Biochemist: The target is a bacterial DUF1311 domain-containing protein, possibly just one domain of it, and the binder is an antibody Fv.

The target sequence is: MRFACLLMAGCLGTVALQVQAATGYSQEYIQCMNFSYGKTAKLQKCVKKELKAQNKRLKKNYKTYLELNAGYRNNIRDQHTVWQRKLSQQCKLTMNTQYAQIKQGQCALEMVKDQANLYQSRSYRAGV

The starting binder is: VH: QVQLVQSGAEVKKPGASVKVSCKASGYTFTDYIIHWVRQAPGQGLEWMGLIDPRKGKTKYHQNFKDRVTMTRDTSISTAYMELSRLRSDDTAVYYCARPMGKYMTLGPLGYWGQGTTVTVSS VL: DIVMSQSPSSLSASVGDRVTITCKSSQSVSLSKNAGDELAWYQQKPGKSPKLLILWASSLQSGVPDRFSGSGSGTDFTLTISSLQPEDFATYYCQQDLRLPTFGQGTKLEIK

A model of the two together, with the target as the first chain:
């Protein structure tokens, strides 16, 4: 499969963007946040864009994880459900302000990015 | 259904070698890593190493790396573990085991062979 | 190697008892800050191969009774049997696979 190559040497073009963001965030997000100079409207746009991208990545990684781990299928689905509940509980909007919306978005972004990383790591653990 | 069937018990003298086989069935052999784990009498489980059957790539625990060789024959879906220069403290049950996830080097070991007893005595 | 330490080394209990077994790792076995503990529990009866009970610290393997549960994170983990049955008398091992796999020394659970 094309994506099996993403974890191995020789697929540097598309993988480089994901690998160079060692935290799991895109380079576009890191640059967007760095060059927002603290302006809340720009920060919110950075977070929304990256969250959309990371949710897409999570959905793809989850699907691949299920396909490669048929013997764990029920375990994977149960843990994903528990994680979704944890996400909604931990990343509640506390106030209806732009600052609170940015903080909620950053909370969700971290959890989504980490979960996408988890599914990728468990799918492609070639650590020999 | 997934099965890992191991070769029979062995009795060896110190200094000899032993080669244990693990025949896989019920799945595509080259899709899953094979691990080797041993257990001395009355003792716990000790991880020895693994083999990726696709290309024969191996990883050994440092305690065994200069005495163990792990190989496979994909034409008969069989993994092998050979331990050389045997000592009395190599007396153990040797298990092959497989993760439940494809292409996973590491992961929970859901399928185990029945074990092969190797006795090393003078 | 990540050292896995189980406690106790053995224990005696009666059918119906609630039993807990602990496992401590010498370093975190988490893949990420928010999730991903690479910790499994196995049951082994005399003369038999180990049987996977729990994966990822808390996820029950298919076919394992729900009286078994796992909890903990990072370095500290617990296996609990809520109401001990005759068939649960066995040795239990924890195992990490974040790095090269290592097992705890085992906890032997005996009938009282």
């Amino acid at each position: 499969m094309r994506f099996a190559c993403l974890l191995m040497a020789g697929c540097l073009g598309t993988v480089a963007l994901q690998v160079q963001a060692a935290t799991g965030y895109s380079q576009e997000y890191i640059q967007c946040m760095n060059f927002s100079y603290g302006k809340t409207a720009k920060l919110q746009k950075c977070v929304k864009k990256e969250l959309k991208a990371q949710n897409k990545r999570l959905k793809k990684n989850y699907k691949t994880y299920l396909e490669l781990n048929a013997g764990y299928r029920n375990n994977i689905r149960d843990q994903h459900t528990v994680w979704q509940r944890k996400l909604s509980q931990q990343c509640k909007l506390t106030m209806n302000t732009q600052y609170a919306q940015i903080k909620q978005g950053q909370c969700a972004l971290e959890m989504v990015k980490d979960q996408a990383n988890l599914y990728q790591s468990r799918s492609y653990r070639a650590g020999v | 259904q997934v099965q890992l069937v191991q070769s029979g018990a062995e009795v060896k003298k110190p200094g000899a070698s032993v080669k244990v086989s693990c025949k896989a069935s019920g799945y595509t052999f080259t899709d899953y890593i094979i691990h080797w784990v041993r257990q001395a009498p009355g003792q716990g489980l000790e991880w020895m190493g693994l083999i990726d059957p696709r290309k024969g790539k191996t990883k050994y625990h440092q305690n065994f790396k200069d005495r163990v060789t792990m190989t496979r024959d994909t034409s008969i879906s069989t993994a092998y573990m050979e331990l050389s220069r045997l000592r009395s403290d190599d007396t153990a049950v040797y298990y092959c085991a497989r993760p439940m996830g494809k292409y996973m080097t590491l992961g929970p070991l859901g399928y185990w062979g029945q074990g092969t007893t190797v006795t090393v005595s003078s | 190697d990540i050292v896995m330490s189980q406690s106790p080394s053995s224990l005696s209990a009666s059918v119906g008892d609630r039993v807990t077994i602990t496992c401590k790792s010498s370093q975190s076995v988490s893949l990420s800050k928010n999730a991903g503990d690479e910790l499994a529990w196995y049951q082994q009866k005399p003369g038999k191969s180990p049987k996977l009970l729990i994966l990822w610290a808390s996820s029950l393997q298919s076919g394992v009774p729900d009286r078994f549960s796992g909890s903990g994170s990072g370095t500290d983990f617990t296996l609990t049997i809520s109401s001990l049955q005759p068939e649960d008398f066995a040795t239990y091992y924890c195992q990490q696979d974040l790095r090269l796999p290592t097992f705890g020394q085992g906890t032997k659970l005996e009938i009282k």

Where does the antibody sit?

Structural biologist: On a mostly helical surface, roughly Y65 to Q79 and E110 to S123, and the tail ending at V128. Target residues have no prefix, while H: and L: mark the antibody's heavy and light chains, each numbered sequentially. All structures and outcomes here are computed predictions rather than measurements, and real binding may differ.

Biochemist: The first trial is H:M100E. What does that replacement do?

Structural biologist: H:M100, in CDR-H3, rests against G71 and Y72, and its backbone hydrogen-bonds to Y72. Glutamate is predicted to be severely damaging. No reliable pose emerges, but a charge probably suits that aromatic ring poorly. The starting design remains the template, meaning the best design so far, on which each trial is built and judged.

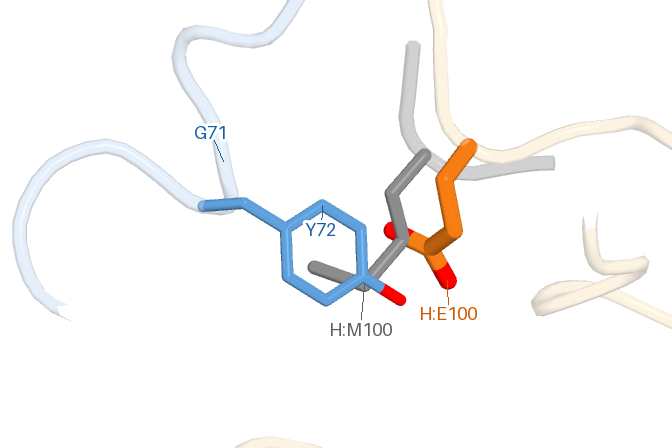
H:M100E near G71 and Y72, with the old side chain gray, the new one orange and target residues blue. Throughout, dashed lines are the polar contacts of just the one model drawn; the text counts only contacts that most of the models share.

Biochemist: What about H:K102I, in the same loop?

Structural biologist: H:K102 makes a backbone-to-backbone hydrogen bond with L68. The prediction is strongly damaging, and the antibody cannot be placed with confidence. A backbone contact doesn't explain that, though a branched side chain might alter the loop's shape.

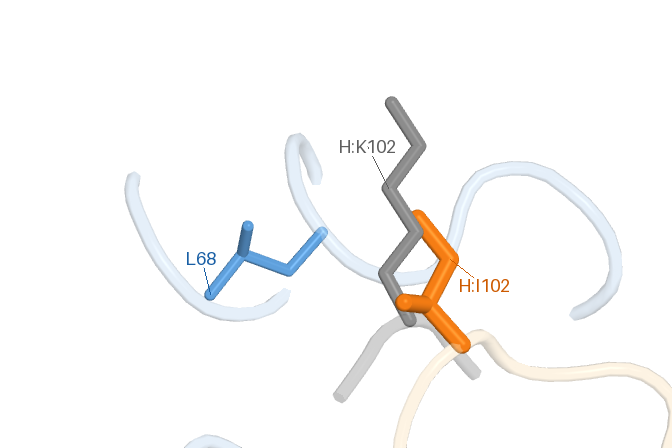
H:K102I beside target residue L68.

Biochemist: And H:M100D/L:K33P together?

Structural biologist: The methionine lies on G71 and Y72, while L:K33, in CDR-L1, forms a salt bridge with E110. This pair is predicted to be damaging. The pose is uncertain and neither replacement can be blamed alone, although an acid at H:100 again accompanies a loss.

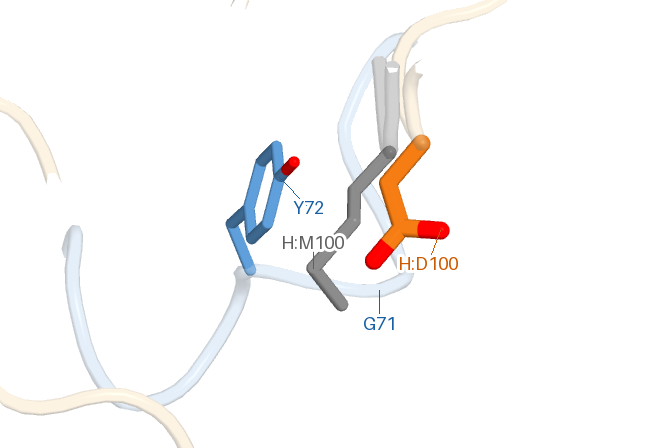
H:M100D with target residues G71 and Y72.

Biochemist: How does H:K102M/H:Y103E fare?

Structural biologist: Both original residues meet L68, the lysine through its backbone and the tyrosine by packing. The expected effect is damaging, with no dependable pose to inspect. Glutamate may be a poor partner for leucine, but losing the lysine could also matter.

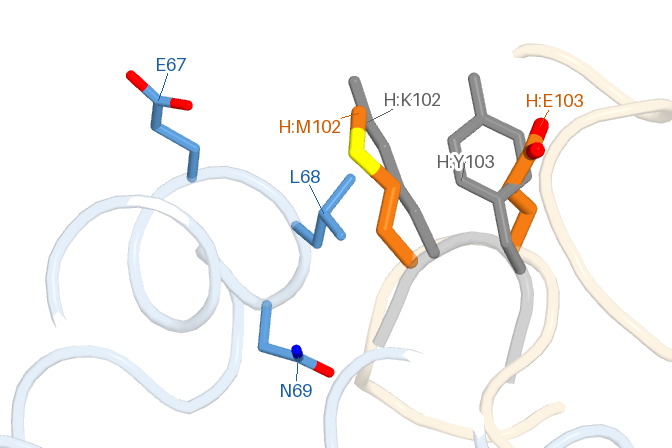
H:K102M/H:Y103E near target residues E67, L68 and N69.

Biochemist: In CDR-L1, what happens with L:S32Y?

Structural biologist: The small serine touches only D114. Tyrosine is predicted to be advantageous and enters the template. It lies across D114, N117 and L118 and hydrogen-bonds to S121. Covering more of this helix probably outweighs the hydrogen bonds lost from H:K102 to L68 and from the H:T105 side chain to R125.

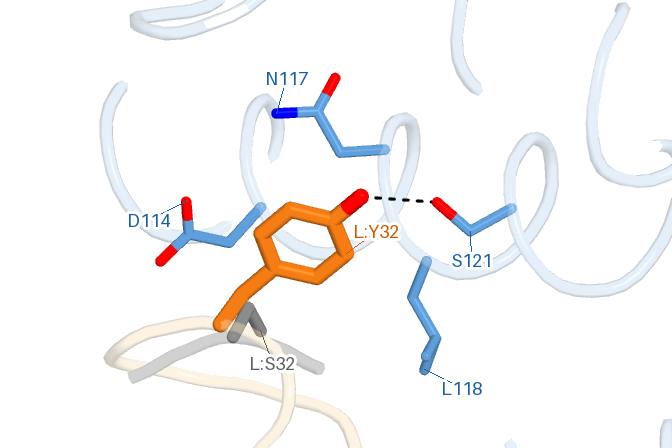
L:S32Y with target residues D114, N117, L118 and S121.

Biochemist: From that template, what does H:Y103Q/L:Y32H give?

Structural biologist: It exchanges two tyrosines, one on L68 and one spanning D114 to S121. The pair is predicted to be tolerated, with no gain, so the template stands. H:Q103 finds no lasting contact, but L:H32 still meets L118 and hydrogen-bonds to S121 and the N117 backbone. Another polar ring can apparently do similar work.

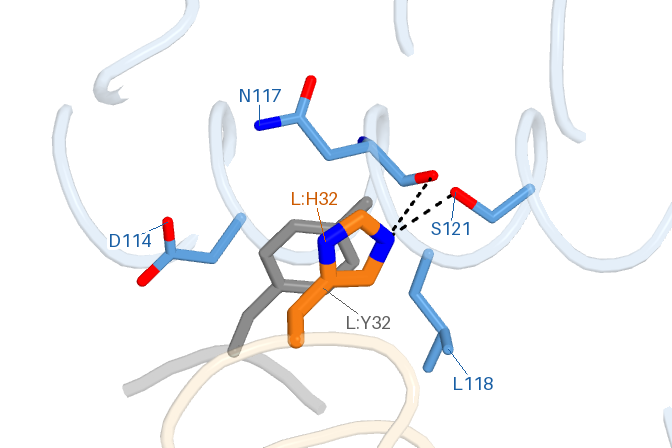
L:Y32H with target residues D114, N117, L118 and S121.

Biochemist: And L:K33H alone?

Structural biologist: That removes the lysine paired with E110. The prediction is neutral, and the replacement is not kept. Histidine only grazes E110 and D114, suggesting that the salt bridge contributes little, as is common for charge pairs exposed to water.

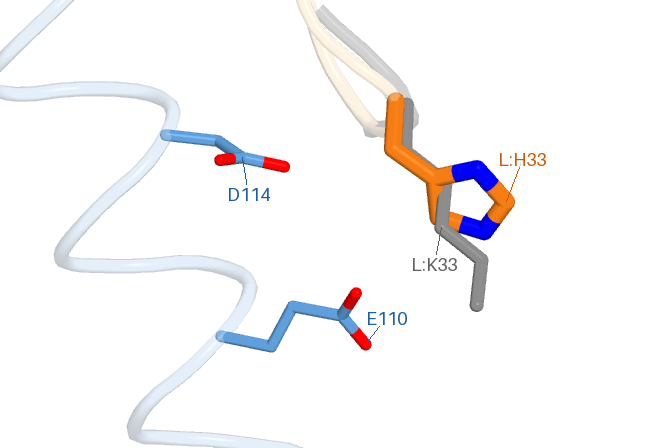
L:K33H near target residues E110 and D114.

Biochemist: Moving to CDR-L2, what about L:W56S?

Structural biologist: The tryptophan nestles among Y72, N75, I76, Q79 and R122. Serine comes out as highly damaging in the prediction, leaving no trustworthy pose. It is presumably far too small to replace a ring system that bridges two helical stretches.

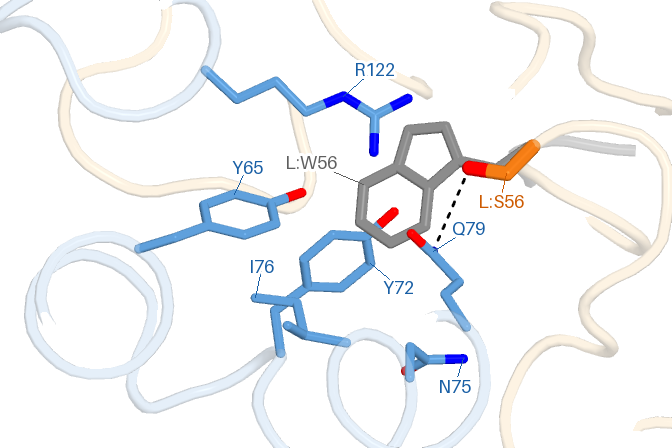
L:W56S among target residues Y65, Y72, N75, I76, Q79 and R122.

Biochemist: What comes of L:K33P/L:L55Y?

Structural biologist: L:K33 pairs with E110, and the framework residue L:L55 just brushes N75. Together the replacements are predicted to be damaging. Proline hardly reaches D114, and although the tyrosine hydrogen-bonds to N75, L:W56 loses its packing against Y72 and N75. The new ring may crowd its neighbour, or proline may strain CDR-L1; this trial cannot separate the two.

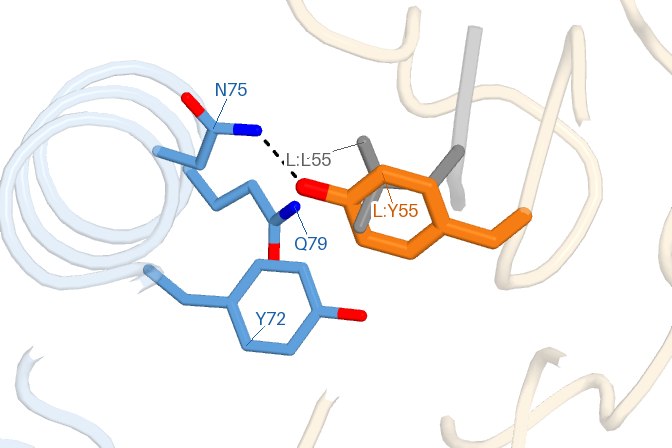
L:L55Y near target residues Y72, N75 and Q79.

Biochemist: How about H:Y103R/L:Y32Q?

Structural biologist: These tyrosines cover L68 and the D114 to S121 stretch, respectively. Their replacement is expected to be tolerated, leaving the template unchanged. H:R103 skims A126, while L:Q32 sits against D114 and hydrogen-bonds to its backbone. The pose shifts, and new contacts from L:L31 to S121 and R125 may compensate for the missing rings.

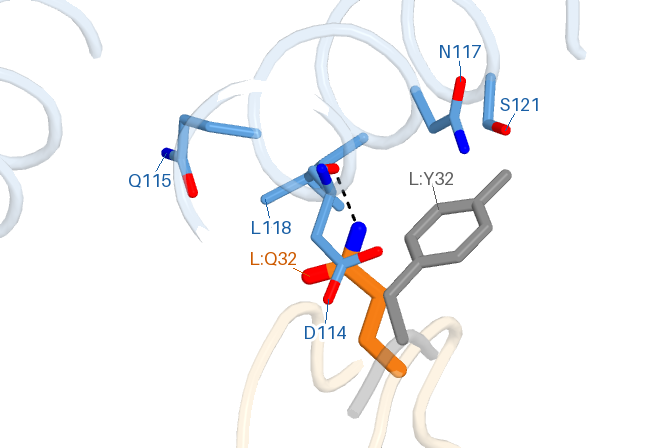
L:Y32Q with target residues D114, Q115, N117, L118 and S121.

Biochemist: What does L:W56D do?

Structural biologist: It takes the tryptophan away from Y72, N75, I76, Q79 and R122. A severely damaging effect is predicted, and the placement becomes unreliable. Aspartate could in principle pair with R122, but charge seems no substitute for broad packing at this position.

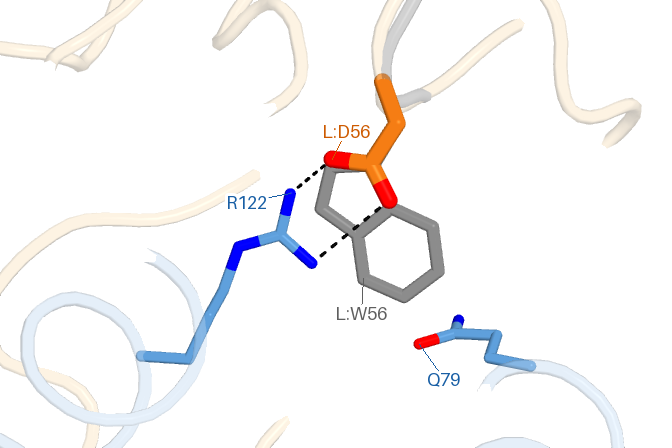
L:W56D near Q79 and R122, with the old binder laid onto the new pose.

Biochemist: And H:L50I/L:G36D?

Structural biologist: In the template, H:L50 in CDR-H2 has no consistent target contact, and L:G36 in CDR-L1 scarcely reaches L118 and R122. The pair is predicted to be strongly advantageous, and both are carried forward. H:I50 meets V128, while L:D36 fits against L118, hydrogen-bonds to Q79 and forms a salt bridge with R122.

The pose also shifts, giving R125 a salt bridge with H:D52 and a hydrogen bond to the H:T30 backbone, though it lies near the positive H:R54. The bonds from L:Y32 to S121 and L:K33 to E110 disappear. Pairing both target arginines with acids plausibly helps, but this trial alone cannot divide the credit.

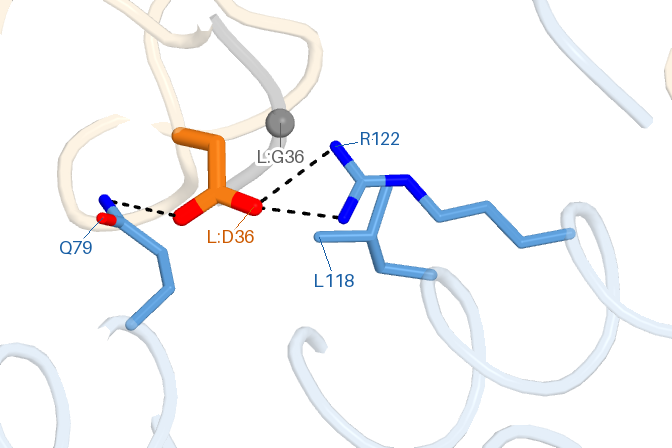
L:G36D with target residues Q79, L118 and R122.

Biochemist: What happens with L:D36G, keeping H:I50?

Structural biologist: This removes the side chain engaging Q79, L118 and R122. The reversal is predicted to be heavily damaging, so aspartate stays. Glycine makes only glancing contact with L118 and R122, and H:T30 loses its bond to R125. That points to L:D36 as the main source of the previous gain, with any benefit from isoleucine unresolved.

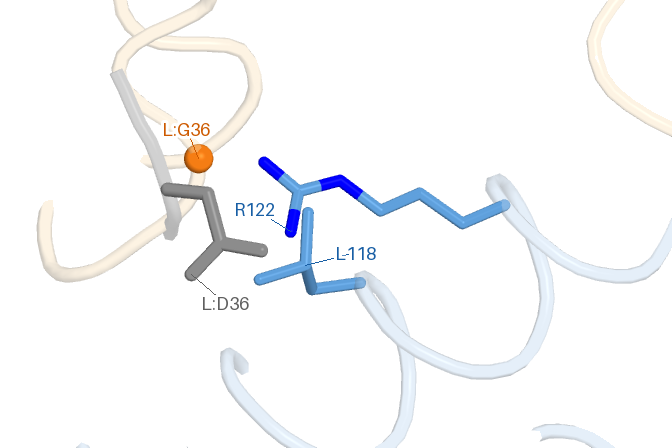
L:D36G near L118 and R122, with the old binder laid onto the new pose.

Biochemist: Back in CDR-H3, how does H:G110P turn out?

Structural biologist: The glycine has no stable contact with the target. Proline is advantageous in the prediction and joins the template. Its ring rests on Y72, H:M100 and H:G101 engage N69, and H:K102 regains its backbone bond to L68, although it lets go of N69 and L:W56 leaves Y72. Proline may help both by adding nonpolar surface and by stiffening the loop.

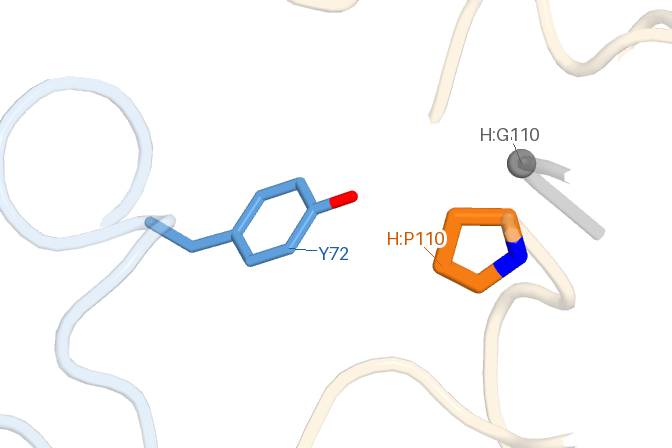
H:G110P beside target residue Y72.

Biochemist: What about H:T58V in CDR-H2?

Structural biologist: The threonine is only just in reach of V128. Valine is predicted to be tolerated but is not adopted. Its contact is equally faint, so trading a hydroxyl for a methyl probably changes little that the target encounters.

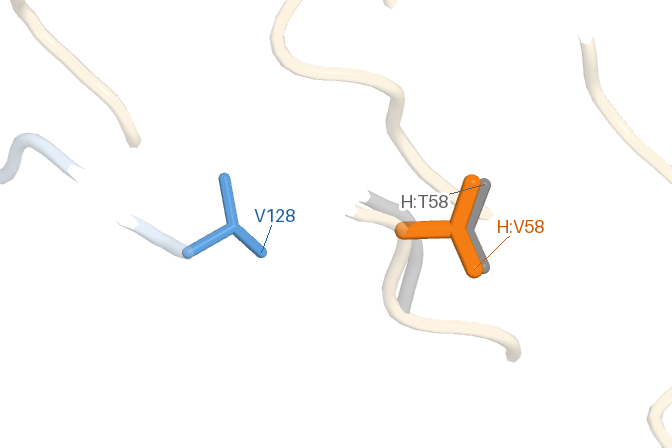
H:T58V near target residue V128.

Biochemist: And its neighbour, H:K59R?

Structural biologist: The lysine lies against V128. The expected effect is neutral, and the template keeps lysine. Arginine preserves the charge but only brushes V128, which suggests that this particular packing contact is dispensable.

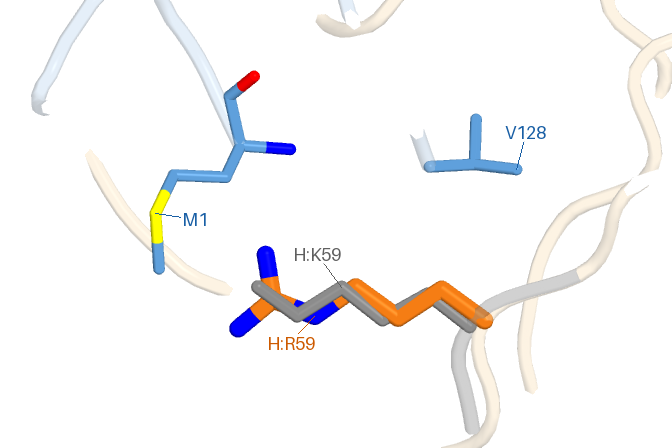
H:K59R with target residues M1 and V128.

Biochemist: Which design ranks best overall?

Structural biologist: The one carrying H:L50I/H:G110P/L:S32Y/L:G36D. It is predicted to be far better than the start, and its interface is modelled with confidence.

Its sequence is: VH: QVQLVQSGAEVKKPGASVKVSCKASGYTFTDYIIHWVRQAPGQGLEWMGIIDPRKGKTKYHQNFKDRVTMTRDTSISTAYMELSRLRSDDTAVYYCARPMGKYMTLGPLPYWGQGTTVTVSS VL: DIVMSQSPSSLSASVGDRVTITCKSSQSVSLYKNADDELAWYQQKPGKSPKLLILWASSLQSGVPDRFSGSGSGTDFTLTISSLQPEDFATYYCQQDLRLPTFGQGTKLEIK

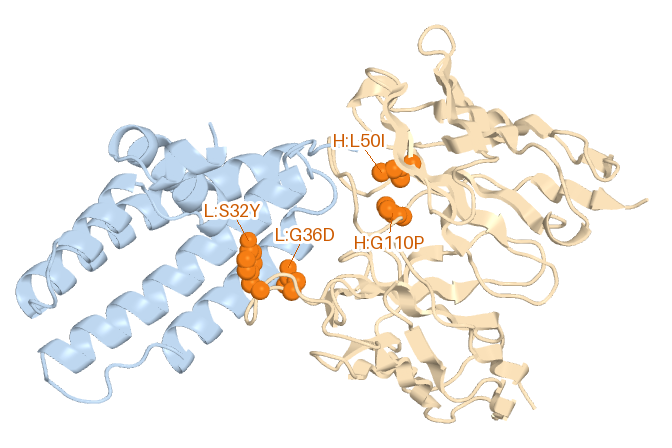
The whole final complex, with the target pale blue, the binder pale orange and side chains that differ from the start as orange spheres.

Biochemist: So what does this target want from a binder?

Structural biologist: The predictions most clearly favor aspartate at L:36, to engage Q79 and R122, and a large aromatic side chain at L:56, where tryptophan covers N75, I76, Q79 and R122. They also favor proline at H:110 against Y72, and tyrosine over serine at L:32 along D114, N117 and L118. Histidine and glutamine are tolerated there too, each alongside a replacement of H:Y103. There is some freedom at H:58 and H:59, and the salt bridge to E110 appears optional.

They favor keeping methionine at H:100 and lysine at H:102, where CDR-H3 follows L68, N69 and Y72. They argue against an acid at H:100, isoleucine at H:102 and small polar residues at L:56. Proline at L:33 and tyrosine at L:55 are suspect, though neither appears alone. Position seems to matter as much as charge: beside the same R122, aspartate is predicted to be advantageous at L:36 and severely damaging at L:56.